Scientist: The target is a DUF433 domain-containing protein from Cyanophyceae.

Its sequence: MQIQDYFNFLAPDDIRIKGSRIGIESVLYEYIYRAKTPEEIAEQFETITLEDVYATILYYIFNPLGFNQR

The starting nanobody, numbered sequentially along the chain: QVQLQESGGGTVQPGGSLKLSCSAAPETSLSNYAMGWFRQAPGQEREFVAGILSQYDITDYADSVKGRFTISRDNAMNAVYLQMNSVKAEDTAVYYCAARGGILGVSRQELVDYWGQGTQVTVSS

All complexes and binding outcomes here are computed predictions, not measurements.

How does Y56→A/I58→D in the binder fare?

Colleague: It ranks far lower than the starting sequence and has no reliable placement. In CDR2, Y56 originally lies against target E51 and Y54, and I58 against target Y6, Y54, A55 and L58. Removing a ring and putting charge into that largely nonpolar patch could both hurt.

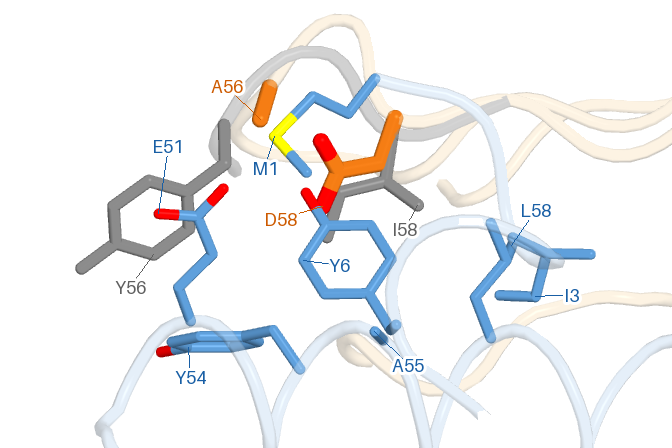
Y56→A/I58→D overlaid on the earlier pose near target Y6, E51, Y54 and L58, with old side chains gray, new ones orange and target residues blue. Only one of the repeated predictions is pictured each time, with dashes for its possible hydrogen bonds; the discussion ignores those that don't recur across predictions.

Scientist: What about Q55→F/D60→Y/S107→V?

Colleague: This candidate scores far below the parent sequence, with its position on the target uncertain. Beforehand, Q55 meets target Y54, D60 meets target I3, and S107 has no lasting contact. The new rings may crowd CDR2, but that is conjecture.

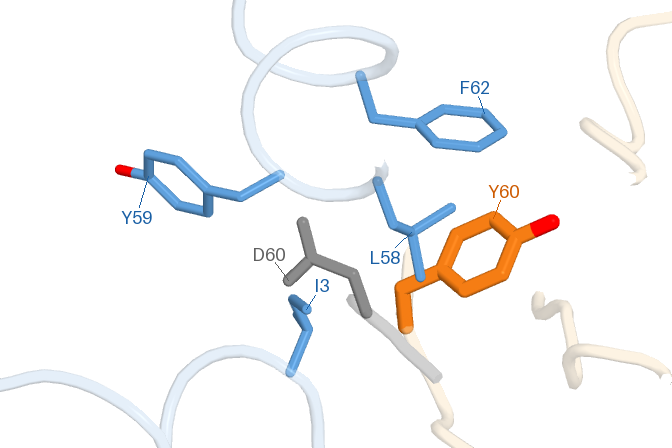
D60→Y beside target I3, L58, Y59 and F62.

Scientist: And Y56→H/D57→M/R108→L?

Colleague: It ranks far lower, without a dependable binding mode. Histidine offers target E51 and Y54 a smaller ring than tyrosine does. The other substitutions replace charged residues, D57 grazing target M1 and R108 resting on target A35, so the cause is unresolved.

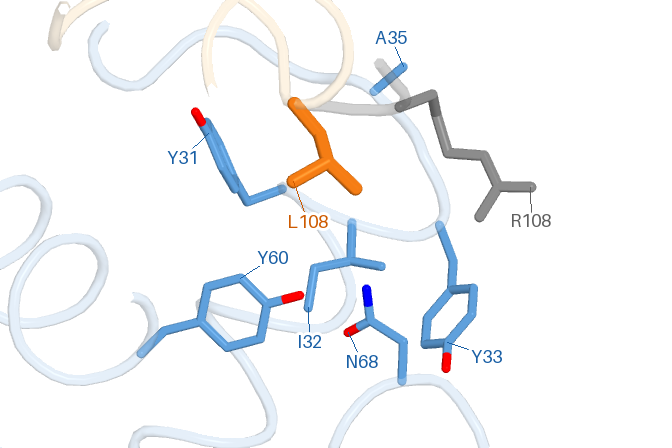
R108→L near target I32, A35 and Y60.

Scientist: What happens with Q55→I/G102→I/L104→G?

Colleague: The candidate ranks higher and becomes the parent sequence. In CDR3, I102 keeps glycine's backbone hydrogen bond to target Y31 and adds nonpolar contact with target Y54 and I57, plausibly filling empty space. I55 still meets target Y54, while position 104 trades a faint touch there for faint ones at target Y31, A35 and K36. Binder D57 also gains a backbone bond to target M1.

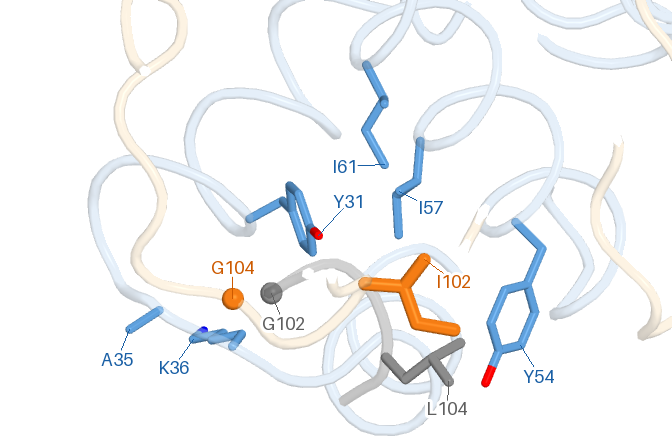
G102→I/L104→G near target Y31, A35, Y54 and I57, with the old binder overlaid on the new pose.

Scientist: How does L53→I/R100→V compare?

Colleague: It scores above the parent sequence, and both substitutions carry forward. I53 retains target Y54 and L58 and also reaches target I57. V100 keeps arginine's contact with target I61 and adds target F62. Compact, branched side chains seem to suit this hydrophobic helix, although binder D57 loses its bond to target M1.

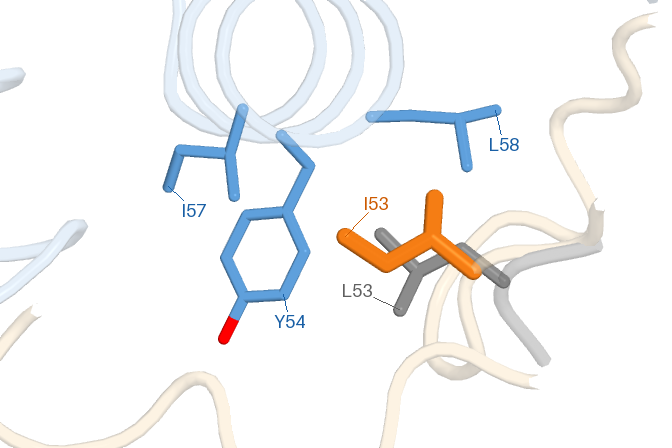
L53→I against target Y54, I57 and L58.

Scientist: What of I53→Y/D60→Y/L111→F?

Colleague: That ranks lower. Binder Y53 loses target I57, and binder I55 and Y56 lose target Y54 and L50, respectively. The tyrosine at 60 spreads from target I3 to Q4, Y59, F62 and N63, while F111 meets target Y60 where leucine only brushed target I61. The added contact apparently cannot offset the disturbed CDR2 fit.

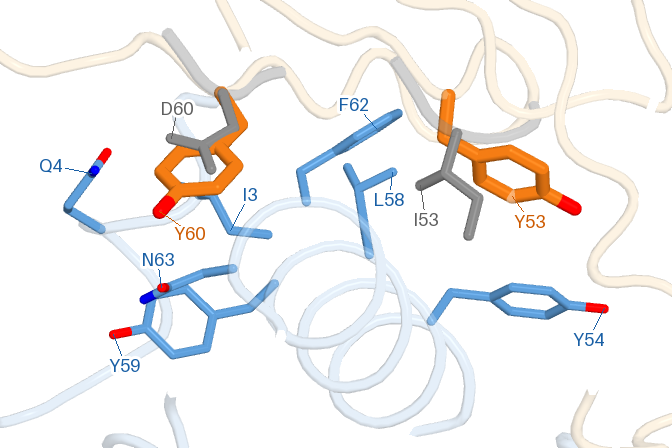
I53→Y/D60→Y near target I3, Y54, L58 and F62.

Scientist: And G51→L/I58→F/L111→F?

Colleague: It scores far below the parent sequence, and no convincing complex emerges. G51 sits just within reach of target L58 and F62, I58 is already enclosed by target residues, and L111 skims target I61. Each substitution adds bulk, so crowding is plausible.

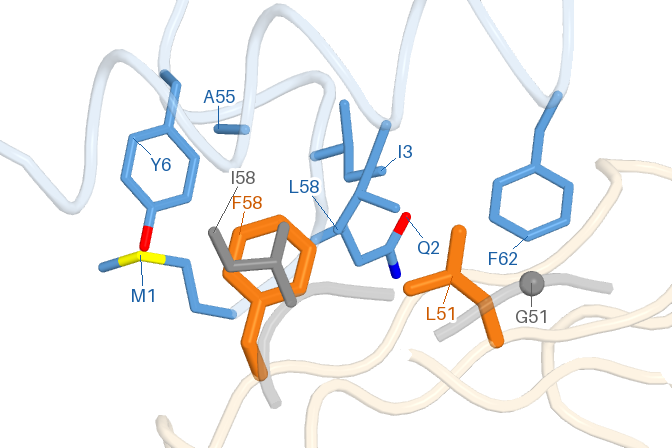
G51→L/I58→F near target I3, Y6, L58 and F62.

Scientist: Where does I53→F/Y56→F/V100→R land?

Colleague: It ranks far lower, and the binder shifts on the target. Both phenylalanines keep their predecessors' partners, but R100 exchanges target I61 for L65 while retaining target F62, and binder I55 leaves target Y54. Touching the same residues need not mean fitting them equally well.

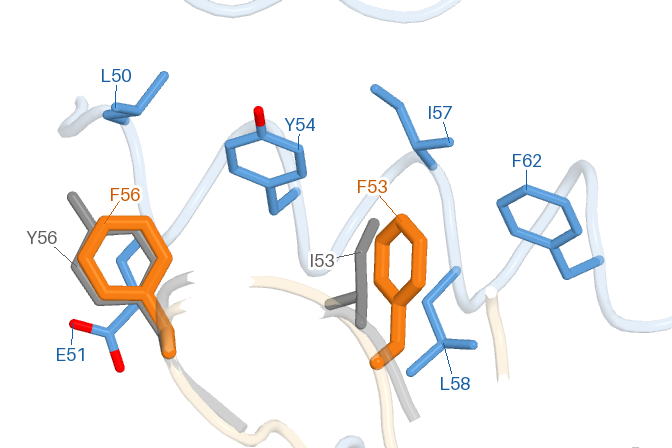
I53→F/Y56→F near target L50, E51, Y54 and I57.

Scientist: What does I55→K/I58→F do?

Colleague: The pair scores far below the parent sequence. K55 still meets target Y54, but F58 gives up target L58 and reaches target M1 and E51. Binder T59 loses its backbone bond to target I3, binder Y61 loses target Q2, and V100 loses target F62. The ring may be prying CDR2 from the target's N-terminus.

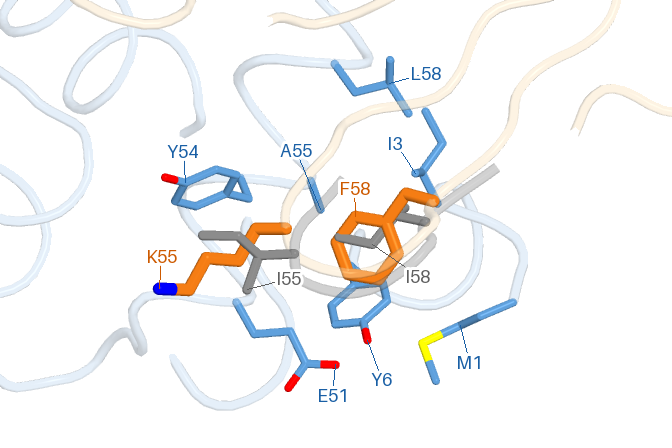
I55→K/I58→F near target M1, I3, Y54 and L58.

Scientist: How about I58→H/G104→R/S107→N?

Colleague: This candidate ranks far lower and cannot be placed with confidence. Histidine brings polarity to I58's nonpolar site, and arginine adds bulk and charge where G104 grazes target A35. Either could be responsible; S107 has no regular partner to lose.

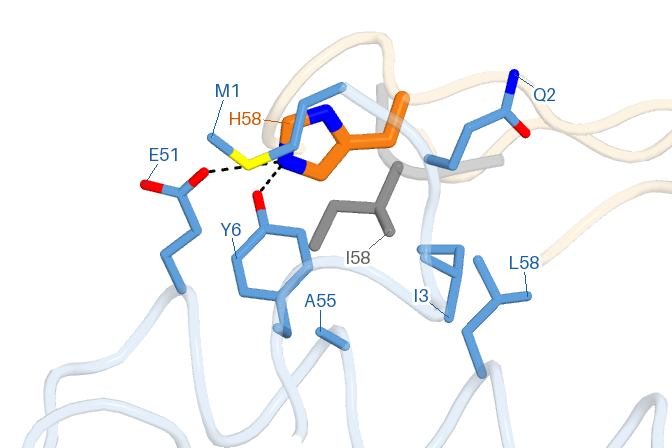
I58→H near target I3, Y6, A55 and L58.

Scientist: And I52→G/D57→Y/T59→I?

Colleague: It scores below the parent sequence. Position 52 stays marginal near target L58, I59 preserves the backbone bonds to target M1 and I3, and Y57 turns a faint touch on target M1 into a backbone bond. However, binder Y61 loses target Q2 and V100 loses target F62. Glycine may loosen the strand supporting CDR2.

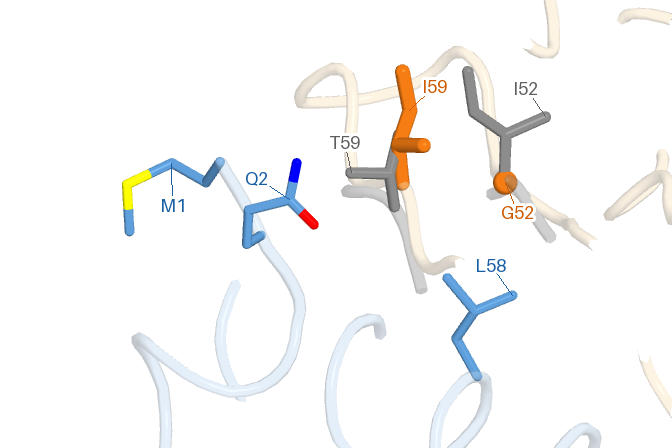
I52→G/T59→I near target M1, Q2 and L58.

Scientist: What comes of I53→F/I55→F/V100→R?

Colleague: It ranks far lower, with no trustworthy arrangement. Rings replace both isoleucines beside target Y54, and a long, charged residue replaces the valine against target I61 and F62. I53→F and V100→R also occur together in the candidate that shifts, casting suspicion on that pair.

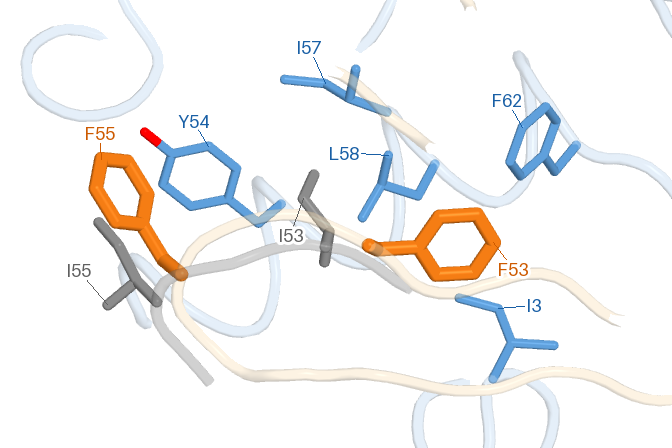
I53→F/I55→F near target Y54, I57 and L58.

Scientist: What about Y56→W/T59→H/I102→E?

Colleague: The candidate scores far below the parent sequence, its docking unresolved. Tryptophan enlarges the ring beside target L50, E51 and Y54, histidine alters the residue that pairs with the target's N-terminal backbone, and glutamate puts charge where I102 meets target Y54. Any of these might disrupt the fit.

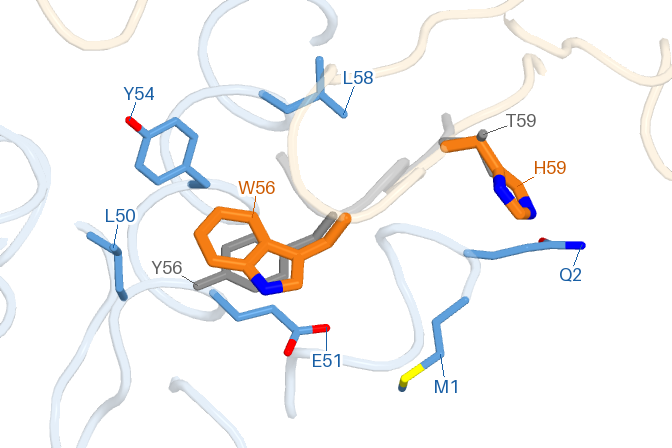
Y56→W/T59→H near target M1, L50, E51 and Y54.

Scientist: How does I55→L/Y56→V/V106→W do?

Colleague: It ranks far lower. V56 keeps only target E51, losing tyrosine's contacts with target L50 and Y54. L55 adds target L50 to Y54, and the previously unengaged position 106 merely skims target Y31, I32 and Y60. Neither seems to replace the ring's broad surface.

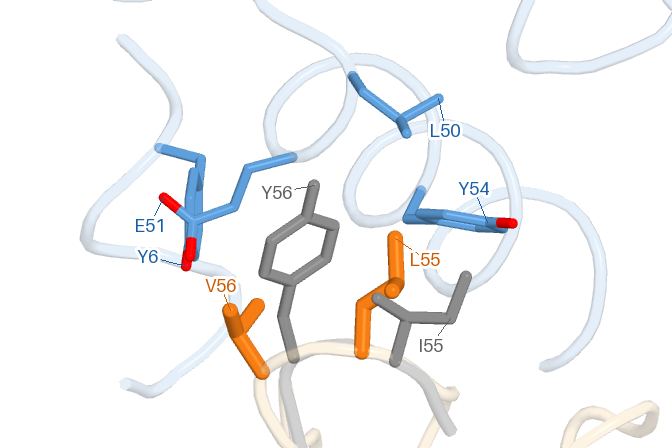
I55→L/Y56→V near target L50, E51 and Y54.

Scientist: And V100→L/S107→D?

Colleague: That scores below the parent sequence. Leucine meets target I61 and F62 just as valine does, and position 107 remains unengaged. The contacts do not explain this drop.

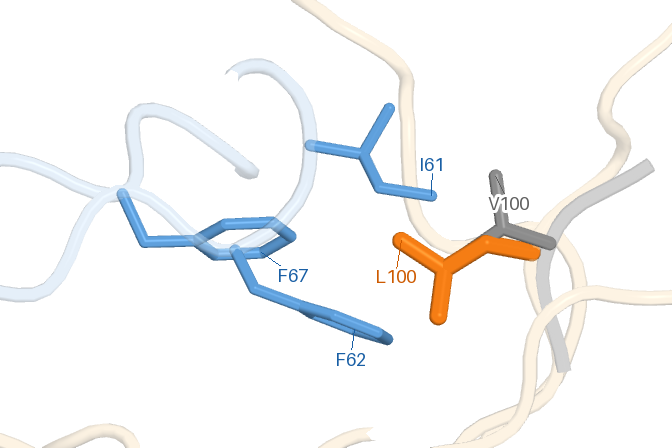
V100→L beside target I61, F62 and F67.

Scientist: What happens with I55→N/G104→A/S107→N?

Colleague: It ranks higher and takes over as the parent sequence. A104 turns glycine's faint touch on target A35 into close contact with target Y31, A35 and K36. N107, unlike serine, rests against target I32 and hydrogen bonds to target Y33. N55 lets go of target Y54, but binder S54 picks it up. Binder I58 also gains target E51, and I103 a backbone bond to target Y31. A better-seated CDR3 probably helps, although S107→N also appears in a far lower-ranking candidate.

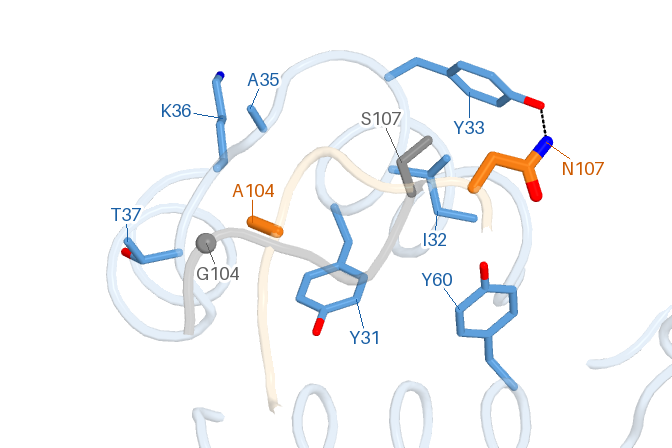
G104→A/S107→N near target Y31, I32, Y33, A35 and K36.

Scientist: How does D60→R/A104→G compare?

Colleague: It ranks lower. R60 keeps target I3, adds target L58 and hydrogen bonds to the backbone of target Y59 and F62. G104, though, only brushes target Y31, A35 and K36. That suggests alanine's methyl group matters, although arginine could carry its own cost.

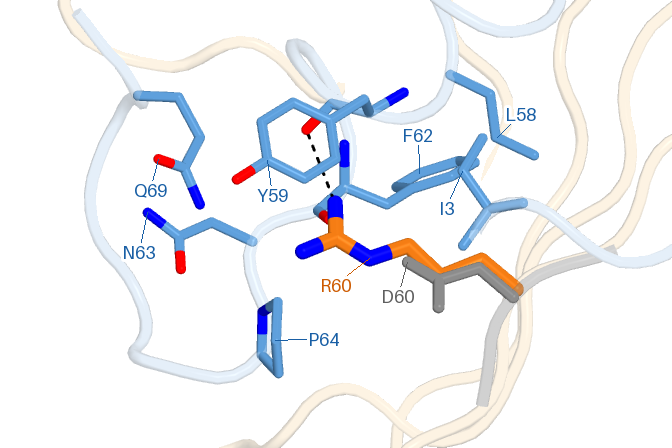
D60→R near target I3, L58, Y59 and F62.

Scientist: What of N55→F/D60→Y/V100→R?

Colleague: This candidate scores below the parent sequence. F55 gains target Y54, the tyrosine at 60 extends from target I3 to L58, Y59 and F62, and R100 keeps valine's partners while bonding to target I61's backbone. Yet binder S54 and I102 lose target Y54, and I58 loses target E51. The larger residues seem to gain contacts at their neighbors' expense.

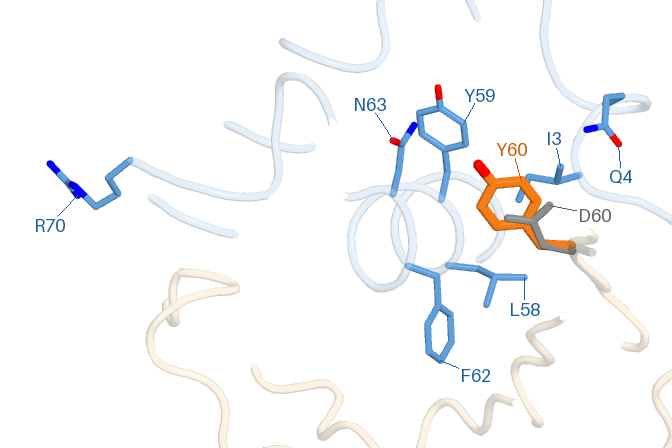
D60→Y near target I3, L58, Y59 and F62.

Scientist: And S54→R/I58→L?

Colleague: It ranks far lower. Binder R54 loses serine's contact with target Y54, and leucine at 58 keeps target Y6, Y54 and A55 but drops target E51 and L58. I53 and I102 both lose target I57, and I103 loses its bond to target Y31. Isoleucine's shape may matter as well as its hydrophobicity, though arginine could be responsible.

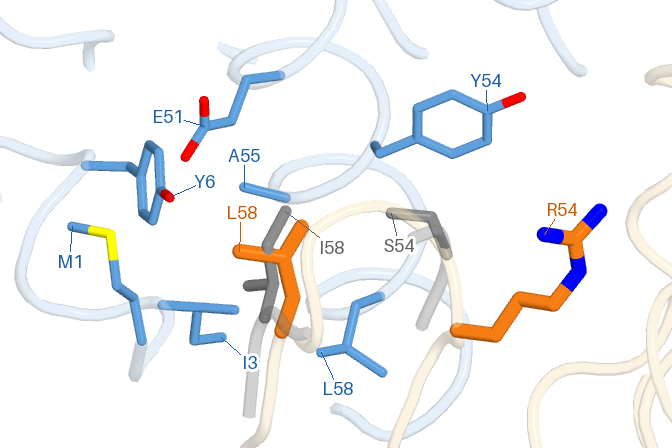
S54→R/I58→L near target Y6, E51, Y54 and L58.

Scientist: Which design is best overall?

Colleague: The one carrying L53→I/Q55→N/R100→V/G102→I/L104→A/S107→N relative to the start. It ranks far higher than the starting sequence, and its modeled interface is moderately confident.

Its sequence: QVQLQESGGGTVQPGGSLKLSCSAAPETSLSNYAMGWFRQAPGQEREFVAGIISNYDITDYADSVKGRFTISRDNAMNAVYLQMNSVKAEDTAVYYCAAVGIIAGVNRQELVDYWGQGTQVTVSS

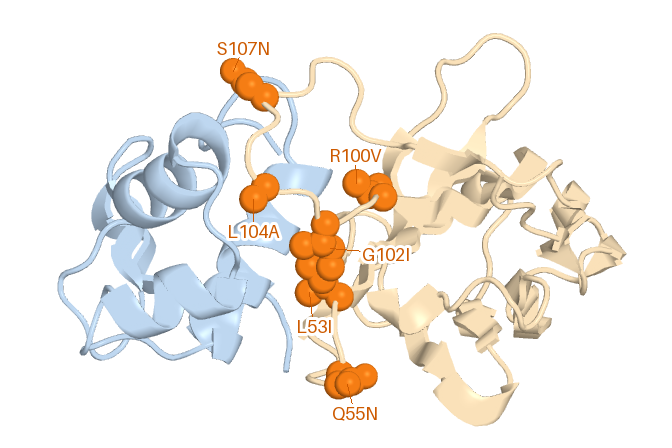
The whole final complex, with the target pale blue, the binder pale orange and side chains that differ from the start as orange spheres.

Scientist: What does this target want from a binder?

Colleague: The predictions favor closely fitted nonpolar side chains along the target helix from L50 to F62. On the binder, that means isoleucine at 53, 58 and 102, tyrosine at 56, valine at 100, and framework F38 and F48 against target F62.

On one flank, binder T59 pairs through its backbone with target M1 and I3, with binder D60 and Y61 making contact alongside. On the other, the CDR3 backbone at 103 and 105 bonds to target Y31, a small alanine at 104 fits against target Y31, A35 and K36, and a polar asparagine at 107 reaches target Y33.

Because substitutions arrive in groups, individual preferences remain inferences. The predictions argue against replacing binder Y56 or I58, placing rings at 53, adding bulk at 60, or putting charge at 100 or 102. They favor filling small gaps while preserving the neighboring contacts.